Scientist: The target is a cyanobacterial protein with a (2Fe-2S) ferredoxin domain: MTHSDSNTPPRRRFVAICQNRSCLRSRSDQVLAAFQQHQSDTLMVAGSGCMGQCGSGPMVRVMPDGTWYCRVSPKDVPKIVTEHLENDRPVKRLLHPRFHPQFDASSFPQPPLSDQ

The starting minibinder is: QRRRRRRRFRRLFRALMALARSMMESFAKQAKSAEELEKQFSPFVEFFLDLLREELEEDGVPNEEIQEMMREMQREIRAEFSEFLNEFKRKRRR

Co-folded model of the target and the binder:
């Protein structure tokens, strides 16, 4: 018997790993294989062609989140699965900086409890 | 609110379609026939449609509207895939 939280619909996620030539040179085939070991009814994994940013390979995209990871190594895959896919916490160090500004460093404001 | 919801959903659909094209290109490099390519890709189409349905349900879209939007998306996906398959067949046997 499942507990009540198990009835919360698991979010379906699709993970694409670029298999373009430049990403393959950085072992994106091993990254793909590592993700494929985690496939399930709610996690589908596939290789893709160029996603437009192969200079920062291996590139990984997570949908529907819209997340772009870059420079992903096979050893990073368990972290992405556990933190992002299972616990909704993107792995910030792997986020592509052009698509995901990591934080607003220009705002160190402690005081802005004021309205906007 | 309806306009903002539809714009967000259209962005998601467009992103998934672009990704689907990239996937088909990758599968085509390894596929030995159009039948193999179609067999490899069909489960992803079903998964994408389920993913999109879940997003509409989370937004509280009425079921009849969801069904209409899903039919339109399925037609568009099928048309794109059919055109890709036709191109694959031409390149394979020139």
């Amino acid at each position: 018997m499942t507990h009540s939280d198990s009835n919360t619909p698991p979010r379906r996620r699709f993970v694409a790993i670029c298999q373009n030539r430049s990403c393959l040179r950085s072992r994106s085939d091993q990254v793909l294989a590592a993700f494929q070991q985690h496939q399930s009814d709610t996690l589908m994994v596939a290789g893709s062609g160029c996603m437009g940013q192969c200079g920062s390979g291996p590139m990984v995209r997570v949908m529907p989140d819209g997340t772009w990871y870059c420079r992903v190594s096979p050893k990073d895959v368990p972290k992405i699965v556990t933190e992002h896919l299972e616990n909704d916490r993107p792995v910030k160090r792997l986020l592509h900086p052009r698509f995901h500004p990591q934080f607003d460093a220009s705002s160190f404001p402690q005081p802005p409890l004021s309205d906007q | 609110q309806r306009r903002r919801r539809r714009r967000r959903f259209r962005r998601l659909f467009r992103a998934l379609m672009a990704l689907a094209r990239s996937m088909m290109e990758s599968f085509a490099k390894q596929a030995k026939s159009a039948e193999e390519l179609e067999k490899q890709f069909s489960p992803f189409v079903e998964f994408f449609l389920d993913l999109l349905r879940e997003e509409l349900e989370e937004d509280g879209v009425p079921n009849e509207e969801i069904q209409e939007m899903m039919r339109e998306m399925q037609r568009e996906i099928r048309a794109e895939f059919s055109e890709f398959l036709n191109e694959f067949k031409r390149k394979r046997r020139r």

Where does it sit?

Colleague: Two binder helices lie across the target's strands, around F14, M44 and M63, and reach loops carrying R12, G49 and P64. All structures and binding effects here are computed, not measured.

Scientist: What happens with M to Q at position 23 and E to I at 54?

Colleague: The pair is predicted to be very harmful. Binder M23 rests against target F14 and S48, while E54 forms a salt bridge with target R12 and hydrogen-bonds to its backbone. Isoleucine can do neither, and glutamine brings polarity beside an aromatic ring, but no reliable pose emerges to check either explanation.

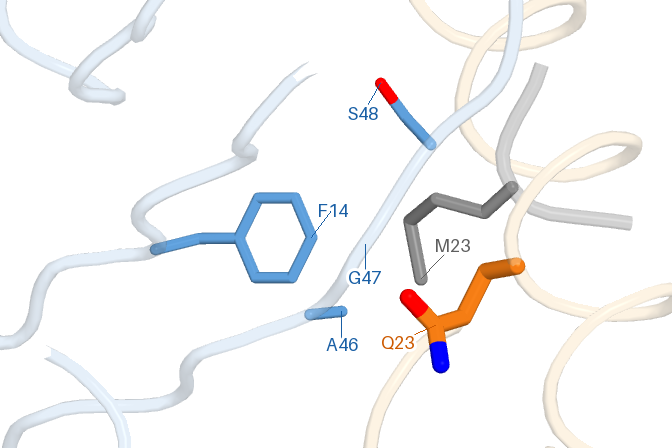
M to Q at 23 near target F14 and S48, with the old side chain gray, the new one orange and target residues blue. Dashes in these pictures mark polar contacts in a single prediction; the text follows the consensus of the predictions, so the two can differ.

Scientist: And S to H at 26 with D to A at 50?

Colleague: Predicted binding is improved, making this design the incumbent. Serine meets only target S48, whereas the histidine ring also reaches Q19 and G47. Alanine keeps the contact with target R12. The wider coverage may explain the gain, though the mutations aren't separated.

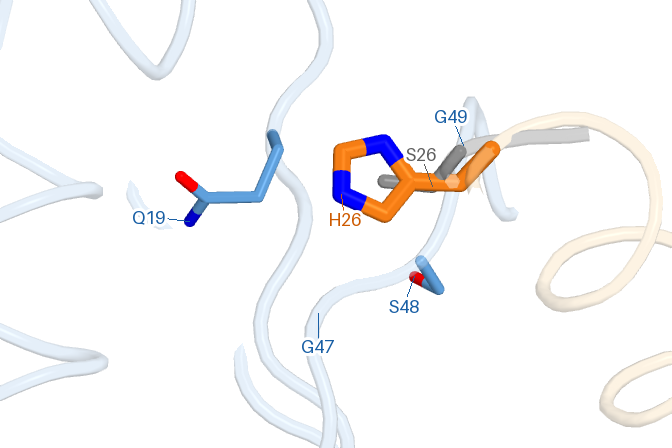
S to H at 26 beside target Q19, G47 and S48.

Scientist: Building on that, L to Y at 16 and E to A at 54?

Colleague: They are computed to be strongly unfavorable. Tyrosine only grazes target M63, where leucine sat snugly, and alanine gives up the salt bridge and hydrogen bond to target R12. Either loss could matter.

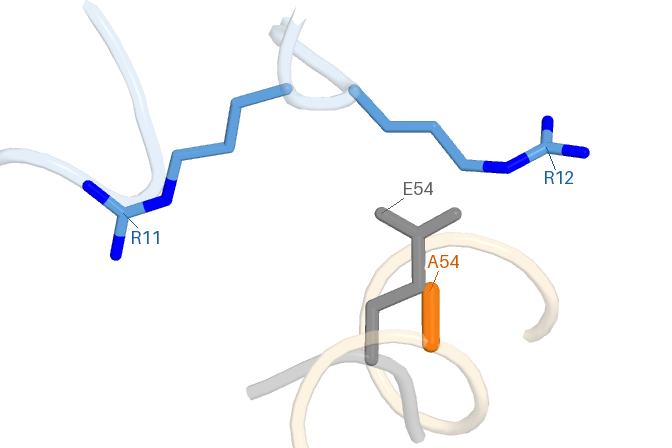
E to A at 54 near target R11 and R12.

Scientist: What about A to E at 15 and S to G at 22?

Colleague: Predicted binding is essentially unchanged, so the incumbent stays. Glutamate turns a marginal contact into a salt bridge with target R61. Glycine keeps the backbone-to-backbone hydrogen bond with target G49 but loses serine's additional bonds to the G49 and C50 backbone. Gain and loss may cancel.

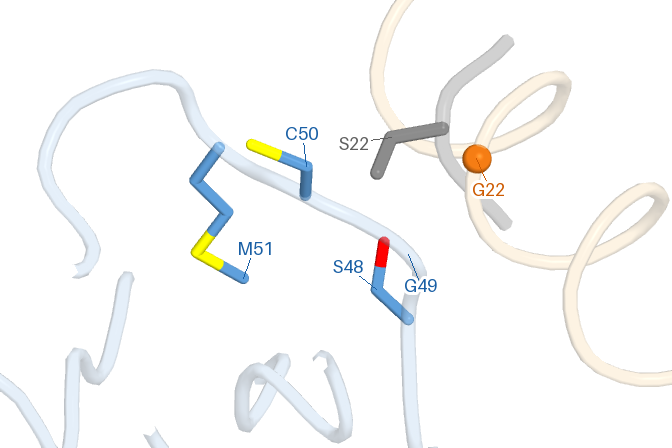
S to G at 22 beside target G49 and C50.

Scientist: Take S to H at 22, P to W at 43 and A to W at 50.

Colleague: That design is predicted to be very harmful, with no dependable pose. Large rings replace small residues at the target's G49 loop, near M44 and against R12, so crowding is plausible.

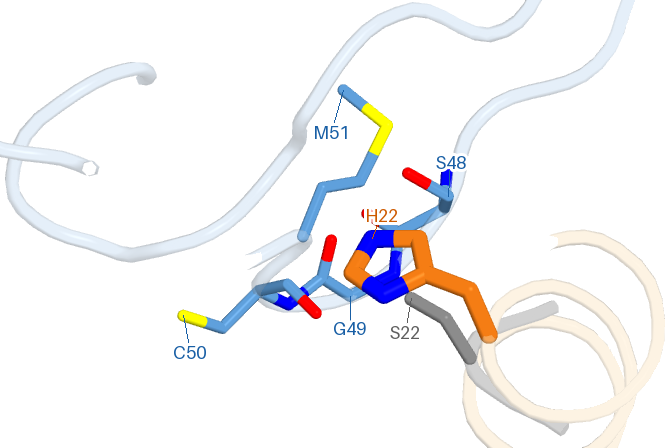
S to H at 22 near target G49 and C50, overlaid on the earlier pose.

Scientist: How do L to F at 12 and L to T at 16 fare?

Colleague: Predicted binding is sharply reduced. Phenylalanine keeps target P64 and adds M63, but the shorter, more polar threonine hardly reaches M63. Together with the tyrosine design, this suggests that leucine fits position 16 well.

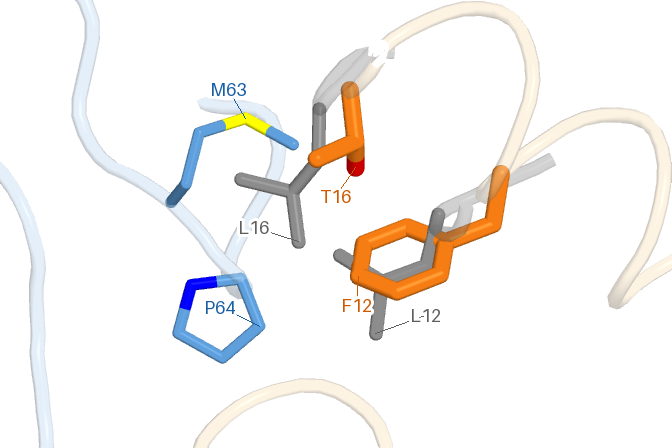
L to F at 12 and L to T at 16 beside target M63 and P64.

Scientist: Suppose S to G at 22, H to N at 26 and F to L at 44.

Colleague: The combination is computed to be unfavorable. Glycine again drops serine's extra hydrogen bonds, asparagine loses target Q19, and leucine keeps F14 but lets go of M44 and A46. The smaller side chains seem to cover too little surface.

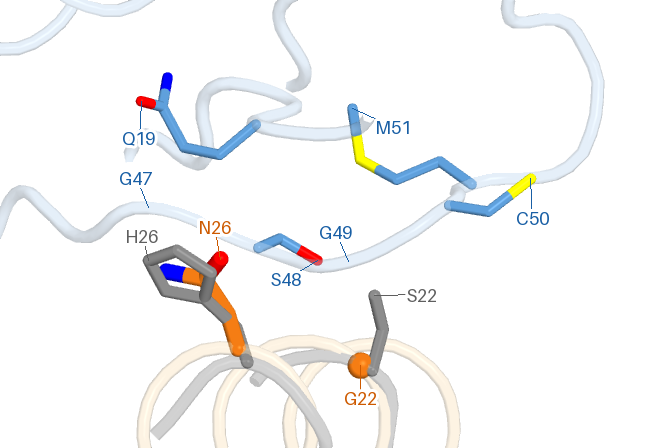
H to N at 26 and S to G at 22 near target Q19, G49 and C50.

Scientist: And L to Y at both 12 and 19?

Colleague: These are predicted to be very harmful. Y12 trades target P64 for M63. Y19 keeps target F14, A16 and M51 and adds S48 and M63, yet binder S22 loses hydrogen bonds to G49 and C50, and H26 leaves G47. The extra bulk may push the first helix off that loop.

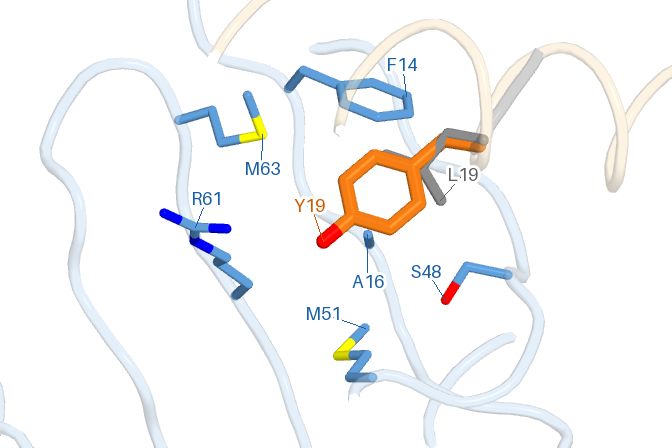
L to Y at 19 among target F14, A16 and M63, with the old binder overlaid on the new pose.

Scientist: What of A to W at 15, F to H at 47 and E to D at 58?

Colleague: Predicted binding is greatly reduced, although tryptophan settles against target R61 and M63. Binder F47 spans target R12 to F14 and T42 to M44; the more polar histidine hydrogen-bonds to the R13 backbone but loses packing with R13 and L43. The shorter aspartate gives up the salt bridge to target R11, and binder E54 loses its bond to the R12 backbone.

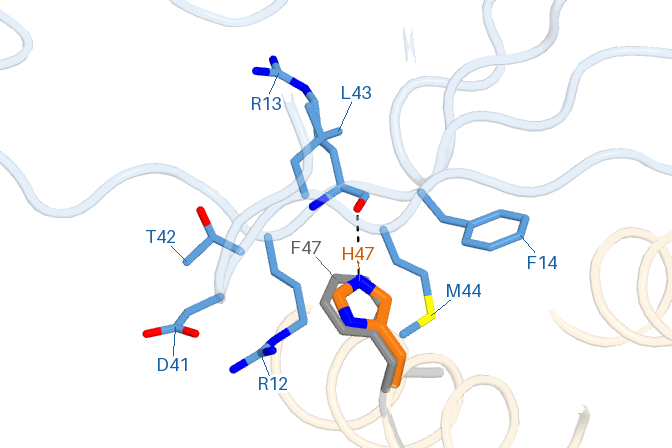
F to H at 47 among target R12, R13, F14 and M44.

Scientist: How about L to R at 12 and L to Y at 51?

Colleague: This pair is computed to be highly unfavorable. Arginine abandons target P64, and tyrosine keeps P64 but loses R12 and R13. Binder E54 also loses its packing and backbone bond with R12, as though the ring disturbs the second helix's seating.

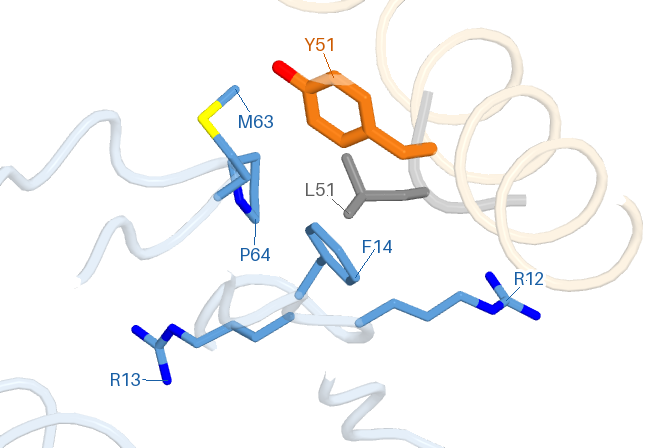
L to Y at 51 near target R12, R13 and P64.

Scientist: Then L to A at 51 with E to Y at 58?

Colleague: Predicted binding is again much reduced. Alanine merely brushes target R12, probably leaving a gap where leucine stretched to R13 and P64. Tyrosine lies against target R11 but lacks the charge for glutamate's salt bridge.

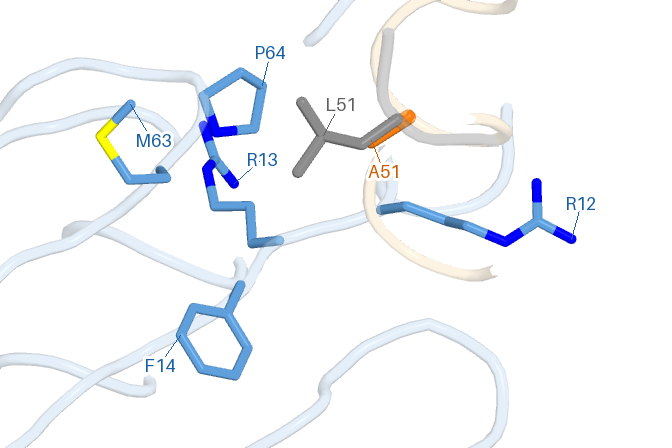
L to A at 51 near target R12, R13 and P64.

Scientist: Consider A to L at 15, F to L at 48 and L to I at 51.

Colleague: They are predicted to be very harmful. Position 15 stays marginal, L48 loses target F14, and isoleucine, branched close to the backbone, loses R13. Farther away, binder M23 gains G47, but S22 loses bonds to G49 and C50 and F44 leaves A46, suggesting a wider shift.

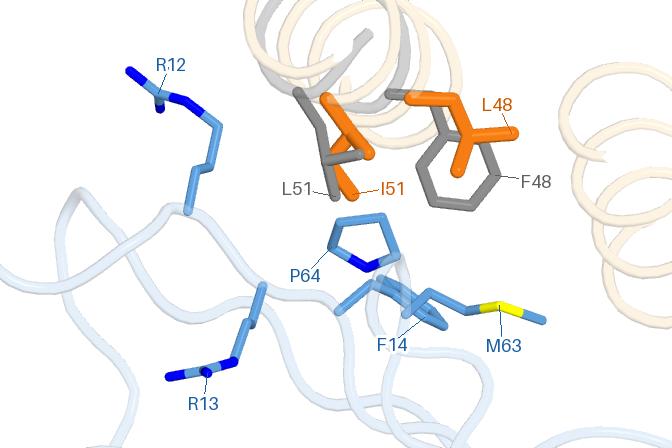
L to I at 51 and F to L at 48 near target R13, F14 and P64.

Scientist: What follows from L to E at 19, F to M at 47 and A to F at 50?

Colleague: The design is computed to be strongly unfavorable, and its placement is uncertain. Glutamate would put a charge against nonpolar target F14 and A16, methionine removes F47's flat face, and phenylalanine might crowd target R12.

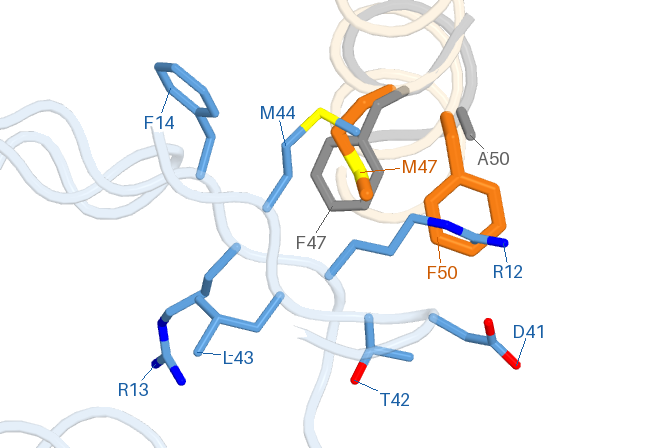
F to M at 47 and A to F at 50 near target R12 and F14, overlaid on the earlier pose.

Scientist: And H to Y at 26 with F to Y at 44?

Colleague: Those are predicted to be harmless, though the incumbent stands. Y26 keeps target Q19, G47 and S48. Y44 keeps F14, M44 and A46 and adds a hydrogen bond to the V45 backbone, without evident benefit. Both positions appear to accept another aromatic ring.

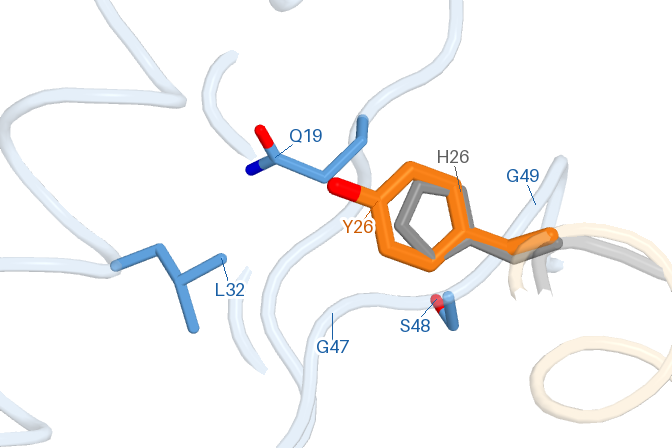
H to Y at 26 beside target Q19, G47 and S48.

Scientist: What about S to L at 22, F to N at 47 and F to D at 48?

Colleague: Predicted binding is severely reduced, and the binder sits differently. L22 moves from the target's G49 loop to F14 and M44, N47 only skims R61, G66 and W68, and D48 pairs with R61. Stripping out both rings and the serine probably removes what held the original orientation.

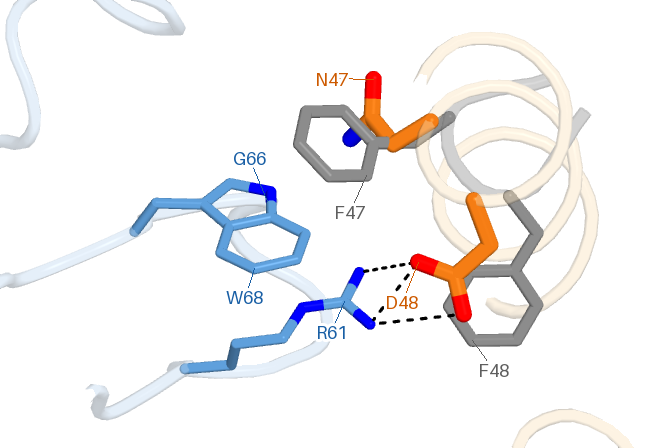
F to N at 47 and F to D at 48 near target R61, G66 and W68, with the old binder overlaid on the new pose.

Scientist: Take F to M at 44, F to H at 47 and L to F at 51.

Colleague: This is computed to be very unfavorable, with no trustworthy pose. All three sit on the second helix's nonpolar face, which covers target F14, M44 and P64, so the fit there probably breaks down.

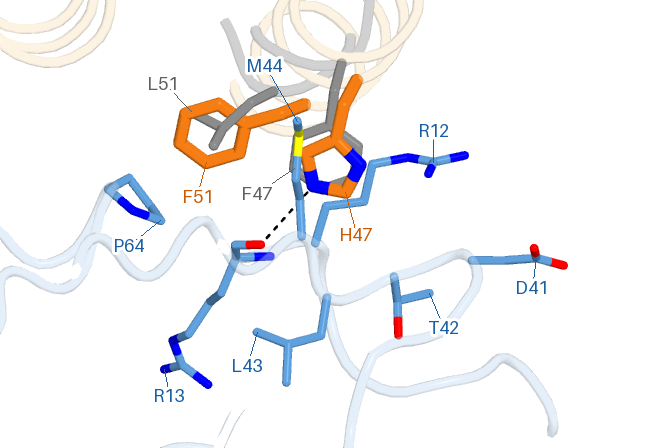
F to H at 47 and L to F at 51 near target R12, M44 and P64, in an uncertain pose.

Scientist: How do F to S at 27 and F to L at 48 compare?

Colleague: Predicted binding is about unchanged, leaving the incumbent in place. Binder F27 only skirts target A46 and G47, so serine forfeits little. L48 and M23 both lose target F14, and F44 loses A46; the contacts don't explain why that is tolerated. It does suggest that L48 alone doesn't account for the earlier drop.

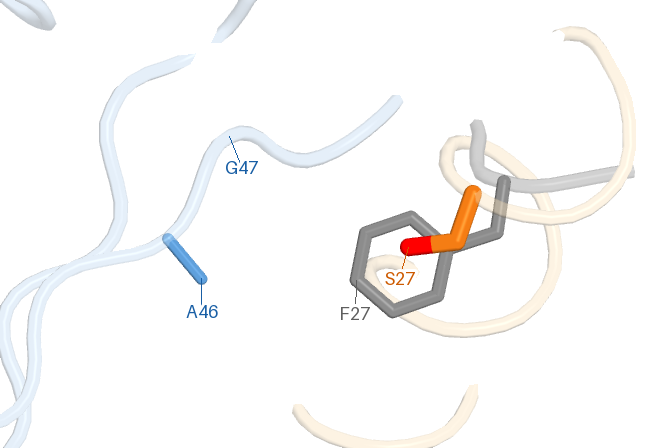
F to S at 27 near target A46 and G47.

Scientist: And A to E at 15, M to V at 23 and L to M at 51?

Colleague: The trio is predicted to be helpful and becomes the incumbent. Glutamate again bridges to target R61, which binder L19 now also touches. Valine keeps target F14 and S48 and adds A46. Flexible methionine retains R12, R13 and P64 while reaching M63. Each adds a contact without sacrificing the old ones, so the credit can't be assigned to one.

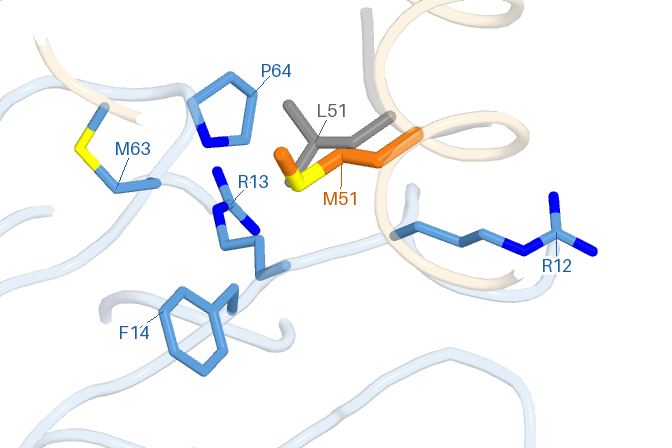
L to M at 51 among target R12, R13, M63 and P64.

Scientist: Which design is best overall?

Colleague: That one, with a confidently modelled interface and predicted binding much improved over the start. It carries binder E15, V23, H26, A50 and M51: QRRRRRRRFRRLFRELMALARSVMEHFAKQAKSAEELEKQFSPFVEFFLAMLREELEEDGVPNEEIQEMMREMQREIRAEFSEFLNEFKRKRRR

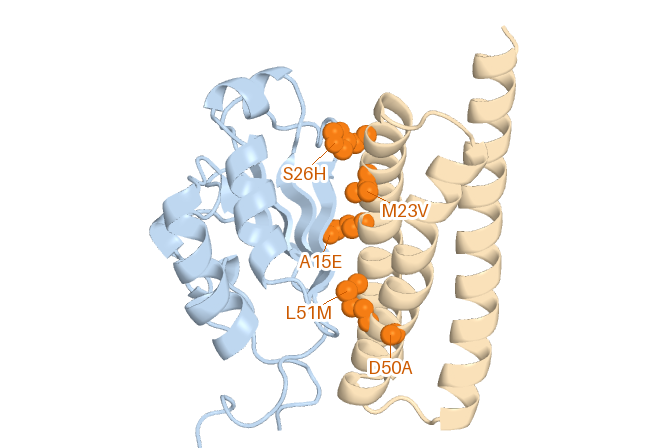
The final complex, with the target pale blue, the binder pale orange and side chains that differ from the start as orange spheres.

Scientist: So what does this target want?

Colleague: The predictions favor a well-fitted nonpolar core around target F14, M44, M63 and P64: binder leucines at 12, 16 and 19, valine or methionine at 23, an aromatic at 44, phenylalanine at 47, and methionine or leucine at 51. At the rim, they favor a small residue at 22, preferably serine for the G49 loop, histidine or tyrosine at 26, and glutamates at 15, 54 and 58 facing target R61, R12 and R11. Positions 27 and 48 look more forgiving.

They disfavor bulk at 19, 22 and 50, rings or alanine at 51, polar replacements at 19, 23 and 47, and loss of glutamate at 54 or 58. Since the mutations come in groups, each preference remains an inference.